Side chains at the interface of a minibinder and a bacterial cupin

We start with a helical minibinder of 86 residues, modelled against the strands and loops of a bacterial cupin type-2 domain-containing protein. Every structure here is computed, and every effect on binding comes from a calculation on the interface rather than from an experiment.

The target sequence is: MFYNVLKAKDIIDIDHEKFEHKRLLEKDNSSLTIIGLKKDEIIDTHTSESDAAVYVIDGEIELHFDAEKFKLDKGEILMFKKDKEHKVLALKDSKFFLIKI

The starting design is: GEERERMVDEFVEALLSRELDVDEVRRAFERFMREFARRFGHPGVDDEWLRDFLAFVNYRGMAMAARAGDREELRRIVEEFARLVQ

The predicted pose of the binder on its target:
């Protein structure tokens, strides 16, 4: 069936991988991606071509911008404008949505 | 291994030897990562996974490091992404 109720944390598995991702929806420059990142791993995202949001499904991450850092845990969301350079650091094994509009 | 390290080093030197813009760096890194993932990538890395992965790469940072002649920073950046597919 095309329509299924899923538990977000079960969509991807990072037990064996440092980094895992799955594009869940995509249209033009907009997307919904689920990302899994093992403790201490970093994603050095240069910029986003779209406005973006990060929503934490499980775990704890830090988003590092030029002069600011934001720590997010389960259930927290951070929204930011396109063209903001940032890094994502996993403080624990973490799973999060990346939303681009 | 020894062959993995050589492949990374050769790519780093290739970027340092030319004055490439960000799009040229992106295309070069995409070619590099397709071959690298084929040889050293974990079983879950297929064409679709890799296409989506390449959208996370810091091409601007890579191009800036190459333009600055900063071999150590450039290698660090390339290694960070190479490691994520293993």
């Amino acid at each position: 069936m095309f329509y299924n109720v899923l538990k977000a944390k079960d969509i991807i598995d990072i037990d064996h991988e440092k980094f895992e991702h799955k594009r869940l929806l995509e249209k033009d420059n907009s997307s919904l991606t689920i990302i899994g990142l093992k403790k201490d791993e970093i994603i050095d995202t240069h910029t986003s071509e779209s406005d973006a949001a990060v929503y934490v499904i499980d775990g704890e991450i830090e988003l590092h911008f030029d002069a600011e850092k934001f720590k997010l845990d389960k259930g927290e969301i951070l929204m930011f404008k396109k063209d903001k350079e940032h890094k994502v650091l996993a403080l624990k094994d973490s799973k999060f949505f990346l939303i681009k509009i | 291994g020894e062959e993995r390290e050589r492949m990374v080093d050769e790519f780093v030197e290739a970027l340092l030897s030319r004055e490439l813009d960000v799009d040229e760096v992106r295309r070069a890194f995409e070619r590099f990562m397709r071959e690298f993932a084929r040889r050293f990538g974990h079983p879950g890395v297929d064409d679709e996974w890799l296409r989506d992965f390449l959208a996370f790469v810091n091409y601007r940072g890579m191009a800036m490091a190459a333009r600055a002649g900063d071999r150590e920073e450039l290698r660090r950046i390339v290694e960070e992404f190479a490691r994520l597919v293993q």

From its third helix, the binder lays Trp49, Phe53 and Phe56 against the target's Phe19 and His21, while its Asp52 rests on target Arg23. From the fifth helix, Leu84 also meets target Phe19, Arg83 pairs with target Glu41, and Glu80 and Phe81 lie against target Asp44. Two binder loop residues, His42 and Asn58, reach the target's Glu17 and His46, respectively. Every substitution is in the binder, and each round is compared with the running best.

Round 1 combines p.Phe53Asn, p.Arg60Leu and p.Arg83Lys, for a large predicted loss. Beforehand, Phe53 sits against target Phe19 and His21, Arg60 in the fourth helix grazes target Glu85, and Arg83 forms its salt bridge. The variant cannot be placed reliably on the target, so we have no new contacts to read.

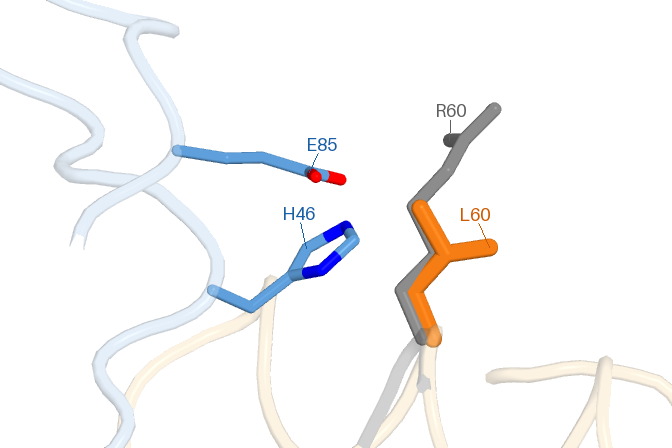
Here p.Arg60Leu is overlaid on the earlier pose, with the old side chain gray, the new one orange, and target His46 and Glu85 blue. The close-ups each come from a single predicted structure, whose polar contacts are dashed; the text goes by what most predictions agree on, which may be fewer bonds.

Round 2 takes p.Arg60Leu alone, and the variant is expected to be a much weaker binder. Again no dependable pose emerges, so this substitution is enough to do such damage. Although the arginine's contact is light, its positive charge may matter beside the target's acidic Glu85.

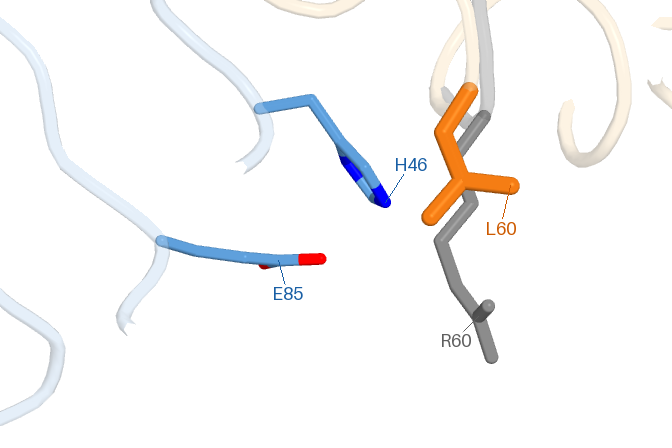
The p.Arg60Leu variant is laid onto the earlier pose near target His46 and Glu85.

In round 3, p.Phe53Tyr, p.Phe56Val and p.Arg60His together are predicted to be very damaging. Both phenylalanines lie on target Phe19 and His21, and Phe56 also reaches target Ile35. The changes add a hydroxyl, remove a ring and largely give up a charge, but with no settled pose we cannot divide the blame.

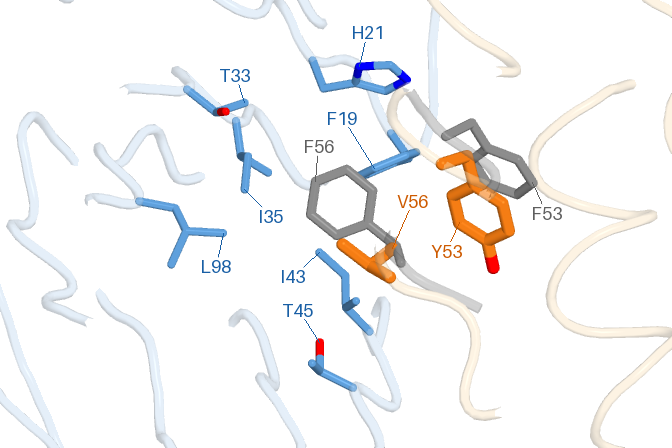
Overlaid on the earlier pose, p.Phe56Val and p.Phe53Tyr appear with target residues including Phe19, His21 and Ile35.

Round 4 brings p.Asp52Glu, p.Glu80Arg and p.Leu84Phe, and the predicted loss is large. The original side chains touch target Arg23, Asp44 and Phe19, respectively. All three replacements are bigger, so crowding is possible, but the placement is too uncertain to show it.

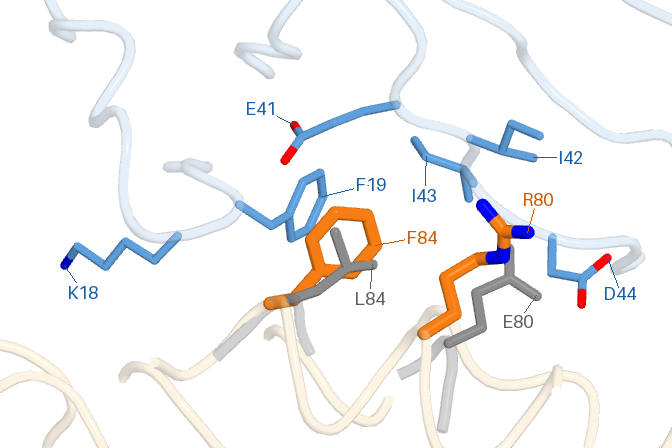
The substitutions p.Leu84Phe and p.Glu80Arg are shown with target Lys18, Phe19 and Glu41 through Asp44.

With p.Asp52Ala, p.Glu80Asp and p.Arg83Thr, round 5 is expected to give a far weaker binder. This time all three side chains shorten, and threonine cannot reproduce the salt bridge to target Glu41. Lost reach and charge are plausible causes, though there is no trustworthy pose to check. The starting design remains the running best.

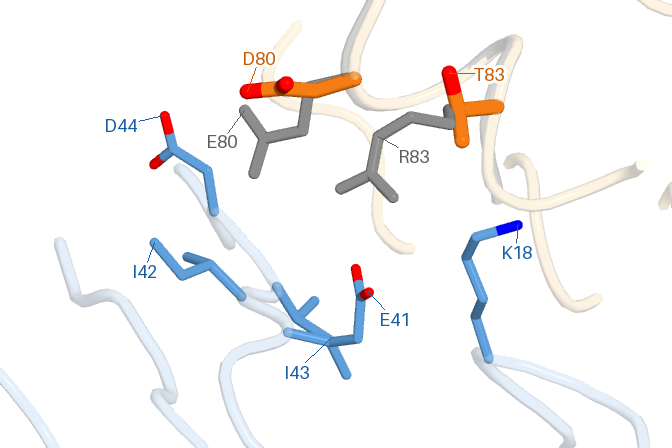
On the earlier pose, p.Glu80Asp and p.Arg83Thr are superimposed near target Lys18 and Glu41 through Asp44.

Round 6 makes p.Ala55Glu in the third helix, a predicted gain. Alanine only brushes target Arg23, whereas glutamate has the length and charge to form a salt bridge with it. Elsewhere, the close approach of like charges between binder Glu80 and target Asp44 disappears, which may also help. We carry Glu55 forward.

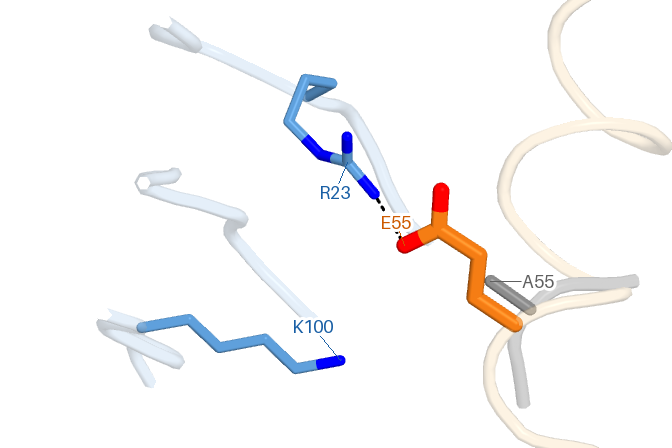
The substitution p.Ala55Glu is drawn with target Arg23 and Lys100.

In round 7, the loop substitution p.His42Asn is predicted to be damaging. In the running best, histidine leans on target Glu17 and hydrogen-bonds to target Glu20. Asparagine offers only a hydrogen bond to Glu17, which apparently does not make up for the ring, so His42 stays.

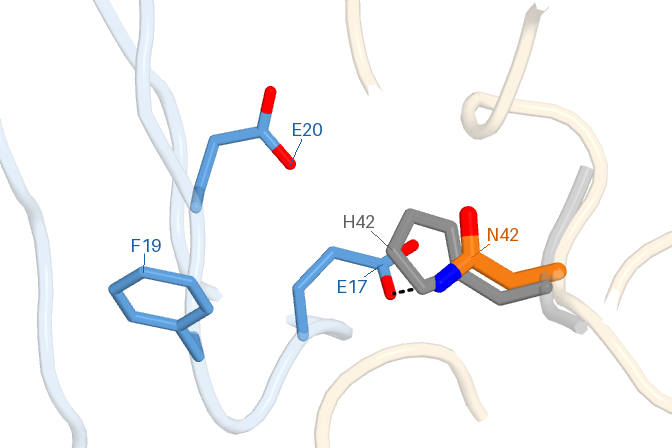
Target Glu17, Phe19 and Glu20 accompany p.His42Asn.

Round 8 tries p.Arg60Ile, and a large predicted loss follows. Arg60 by now forms a salt bridge with target Glu85, while the isoleucine variant finds no convincing pose. Two hydrophobic replacements have fared alike, suggesting that this position needs arginine's charge or reach.

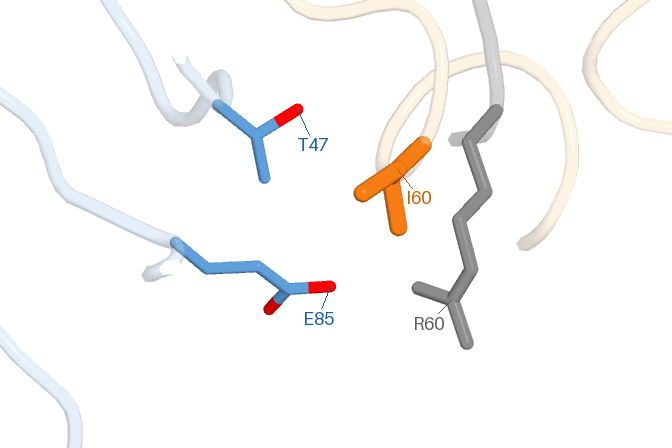
The substitution p.Arg60Ile appears beside target Thr47 and Glu85.

Round 9 changes the fifth helix with p.Glu80Arg, p.Phe81His and p.Leu84Tyr, and the result is expected to be a much stronger binder. Where leucine meets only target Phe19, Tyr84 lies against the target's Lys18, Phe19, Glu41 and Ile42, hydrogen-bonding to Glu41 and to the backbone of Ile42. Arg80 replaces a negative charge beside target Asp44 and also reaches Ile42, while His81 only skims Asp44. Contacts shift elsewhere too: binder Phe56 gains target His46, and binder Arg76 loses a salt bridge to Asp44.

A ring tipped with a hydroxyl seems well suited to this partly polar patch. Round 4 also has Arg80, with phenylalanine at 84, but other differences prevent us from crediting any one change. All three substitutions are carried forward.

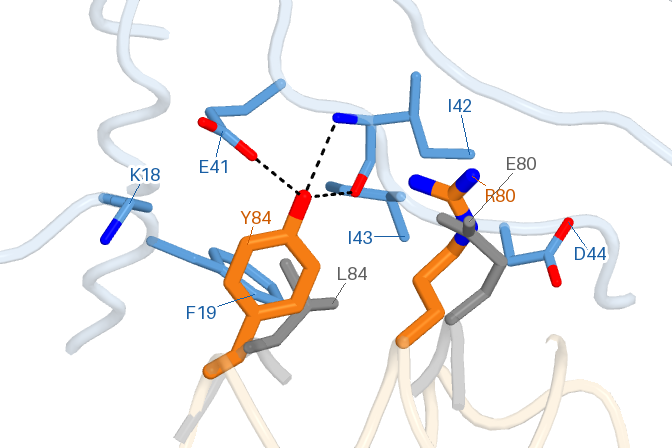
Here p.Leu84Tyr and p.Glu80Arg are seen with target Lys18, Phe19 and Glu41 through Asp44.

Round 10, p.His81Ser, is predicted to be tolerated, with little change either way. Serine makes no lasting target contact, and binder Asn58 loses a hydrogen bond to target Asp44. Neither that bond nor histidine's light touch seems essential, but without a gain we keep His81.

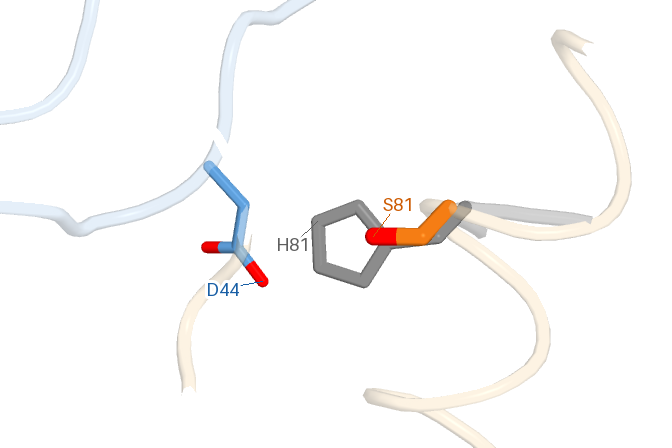
The substitution p.His81Ser is shown with target Asp44.

In round 11, p.Asp52Ile leaves predicted binding about the same. Aspartate rests against target Arg23 and forms a salt bridge with it. Isoleucine gives up the bridge but touches both Arg23 and target His21, as binder Phe53 loses its contact with His21. The new packing may offset these losses, and the running best keeps Asp52.

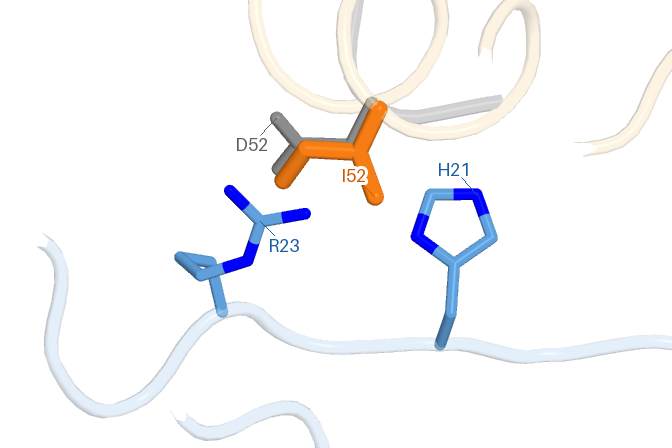
Target His21 and Arg23 are drawn around p.Asp52Ile.

Round 12 makes p.Ile77Val in the fifth helix, and it is predicted to be very damaging. Isoleucine scarcely reaches target Asp44, and valine has no persistent target contact, so the contacts do not explain an effect this large. Perhaps the missing methyl group helps position the helix within the binder.

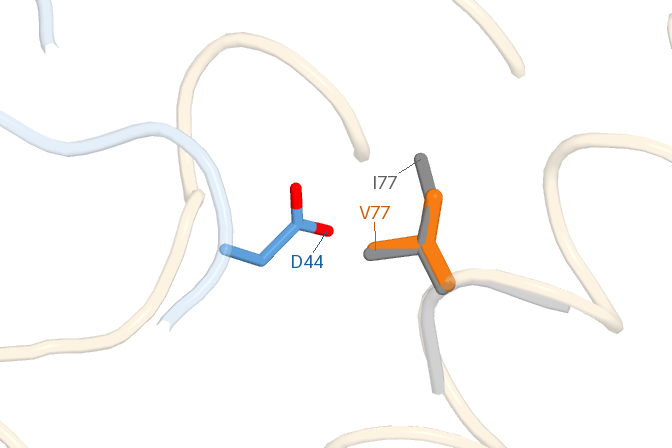
The substitution p.Ile77Val appears with target Asp44.

Round 13 combines p.Phe56Tyr, p.Arg80Glu and p.Tyr84Ala, giving a large predicted loss. Tyr56 keeps phenylalanine's contacts with target Phe19, Ile35, Ile43 and Leu98 but loses His46. Glu80 leaves target Asp44 and merely grazes Ile42, while Ala84 gives up both hydrogen bonds and retains only a faint touch on target Lys18. This fits an important role for Tyr84 without isolating it.

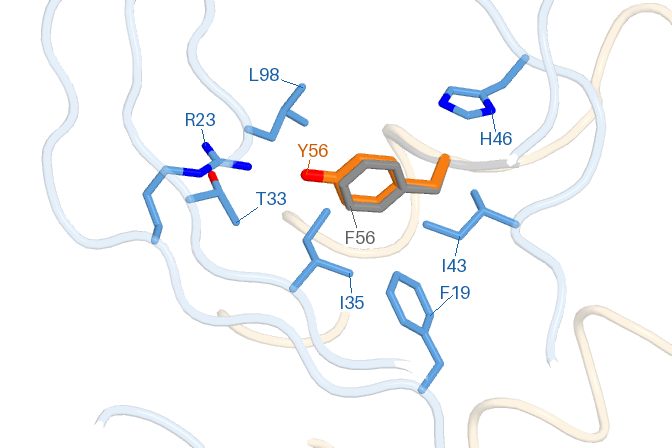
Here p.Phe56Tyr sits among target residues including Phe19, Ile35, Ile43, His46 and Leu98.

In round 14, p.Met64Arg in the fourth helix is predicted to be advantageous. Methionine has no regular contact with the target, whereas arginine forms a salt bridge with target Glu85. A second positive side chain, one turn from binder Arg60, seems to suit this acidic spot, and Arg64 joins the running best.

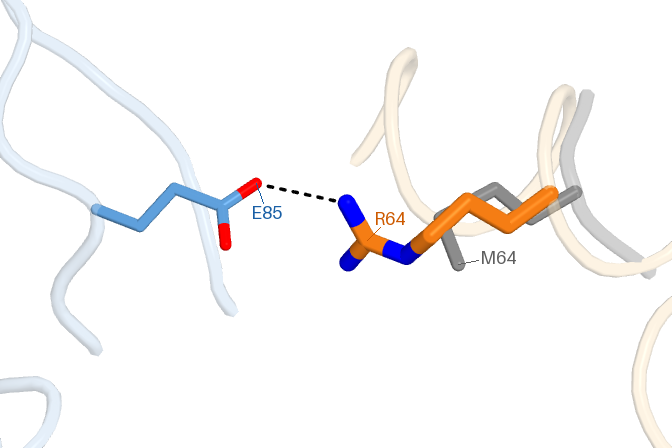
The substitution p.Met64Arg is drawn with target Glu85.

Round 15 introduces p.Phe56Asn, p.Arg64Leu and p.Ile77Asn, and we expect a much weaker binder. The changes remove the ring from the target's hydrophobic patch, the new partner for target Glu85, and the isoleucine that was sensitive in round 12. Any of these could contribute, and the variant has no reliable pose.

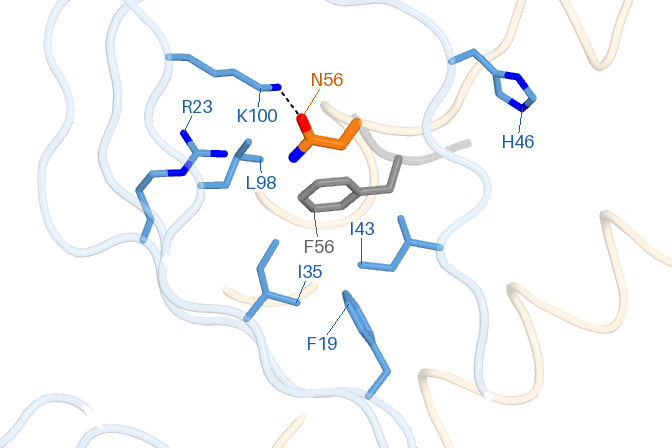
Target residues around p.Phe56Asn include Phe19, Ile35, Ile43, His46 and Leu98.

For round 16, p.Asp52Pro, p.Glu55Arg and p.Asn58Arg produce a steep predicted loss. In the running best, Asp52 and Glu55 both pair with target Arg23, Glu55 also pairs with target Lys100, and Asn58 nestles against target Asp44 and Thr45. Proline may distort the helix, and arginine at 55 would face like charges, but without a credible pose these remain inferences.

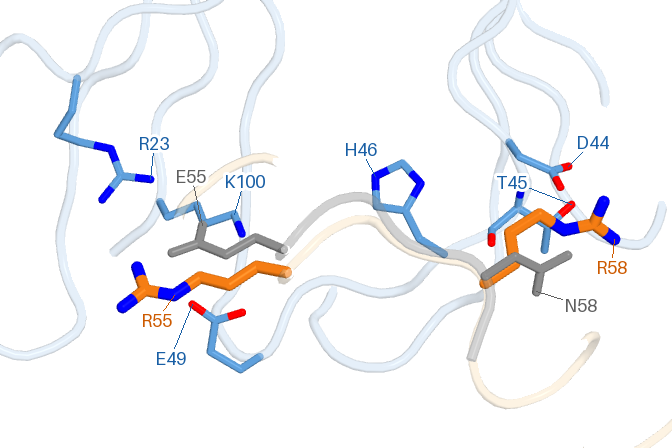
Laid onto the earlier pose, p.Glu55Arg and p.Asn58Arg appear with target residues including Arg23, Asp44, Thr45 and Lys100.

Round 17 tests p.His81Tyr, which is predicted to be damaging. Either ring only brushes target Asp44, but with tyrosine present, binder Arg80 no longer lies against that residue. Since serine is tolerated here, the larger ring may be disturbing its neighbor.

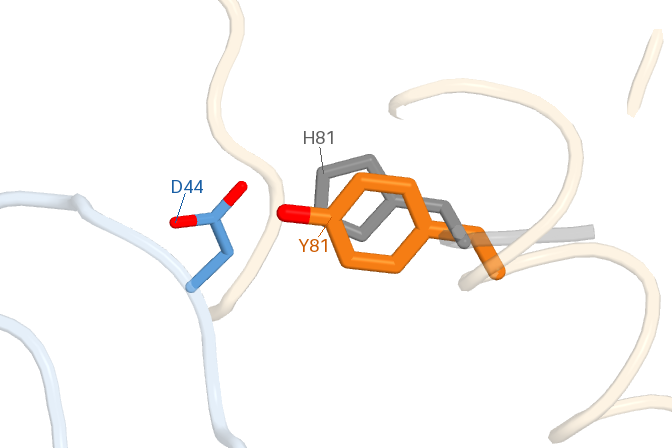
The substitution p.His81Tyr is shown beside target Asp44.

Round 18 applies p.His42Asn to the present running best, and the variant is expected to be a weaker binder. Histidine rests against target Glu17, which asparagine hardly reaches. As in round 7, the ring's contact appears to be worth keeping.

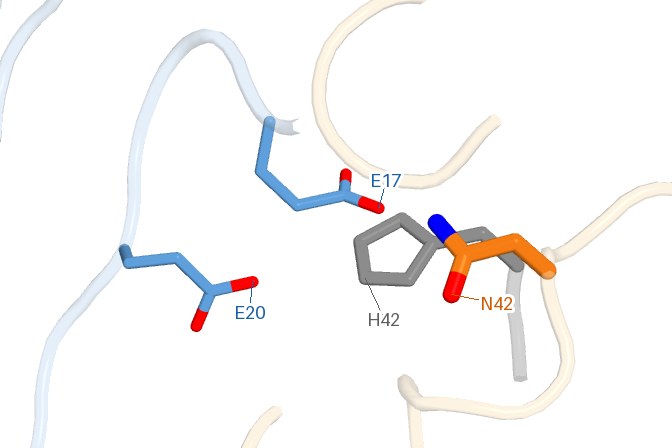
Target Glu17 and Glu20 are drawn with p.His42Asn.

The best design overall is therefore the one from round 14. It carries p.Ala55Glu, p.Met64Arg, p.Glu80Arg, p.Phe81His and p.Leu84Tyr, has a confidently modelled interface, and is expected to be a much stronger binder than the start.

Its sequence is: GEERERMVDEFVEALLSRELDVDEVRRAFERFMREFARRFGHPGVDDEWLRDFLEFVNYRGMARAARAGDREELRRIVERHARYVQ

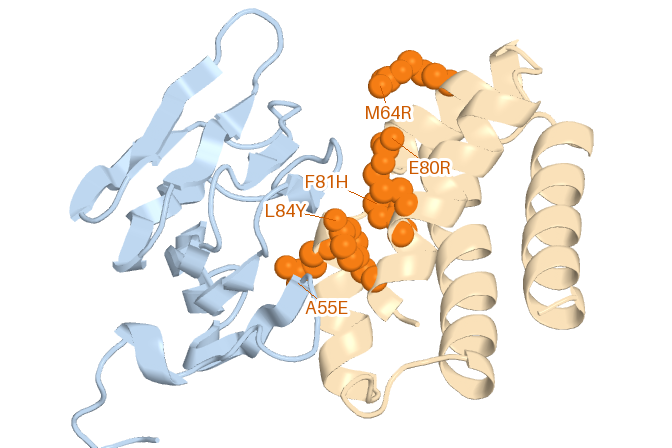
The whole final complex shows the target in pale blue, the binder in pale orange, and side chains that differ from the start as orange spheres.

So what does this target want from a binder? The predictions favor an aromatic center, with binder Trp49 and Phe53 against target His21, and binder Phe56 on the patch formed by target Phe19, Ile35, Ile43 and Leu98. Beside it, they favor a tyrosine at 84 that both packs and hydrogen-bonds along target Glu41 and Ile42. The support for these choices comes from contacts and combined substitutions, and Trp49 itself is never varied.

Around that center, the predictions favor complementary charges. The clearest cases are glutamate at 55, facing target Arg23 and Lys100, and arginines at 60 and 64, facing target Glu85. Arginines at 80 and 83 add modelled salt bridges to target Asp44 and Glu41. Binder His42 and Ile77 are best kept, while position 52 accepts isoleucine and position 81 accepts serine. The predictions argue against hydrophobic replacements at 60, tyrosine at 81, and combinations that strip rings from the center or reverse the matched charges. They also warn against trimming a side chain simply because it makes little contact with the target.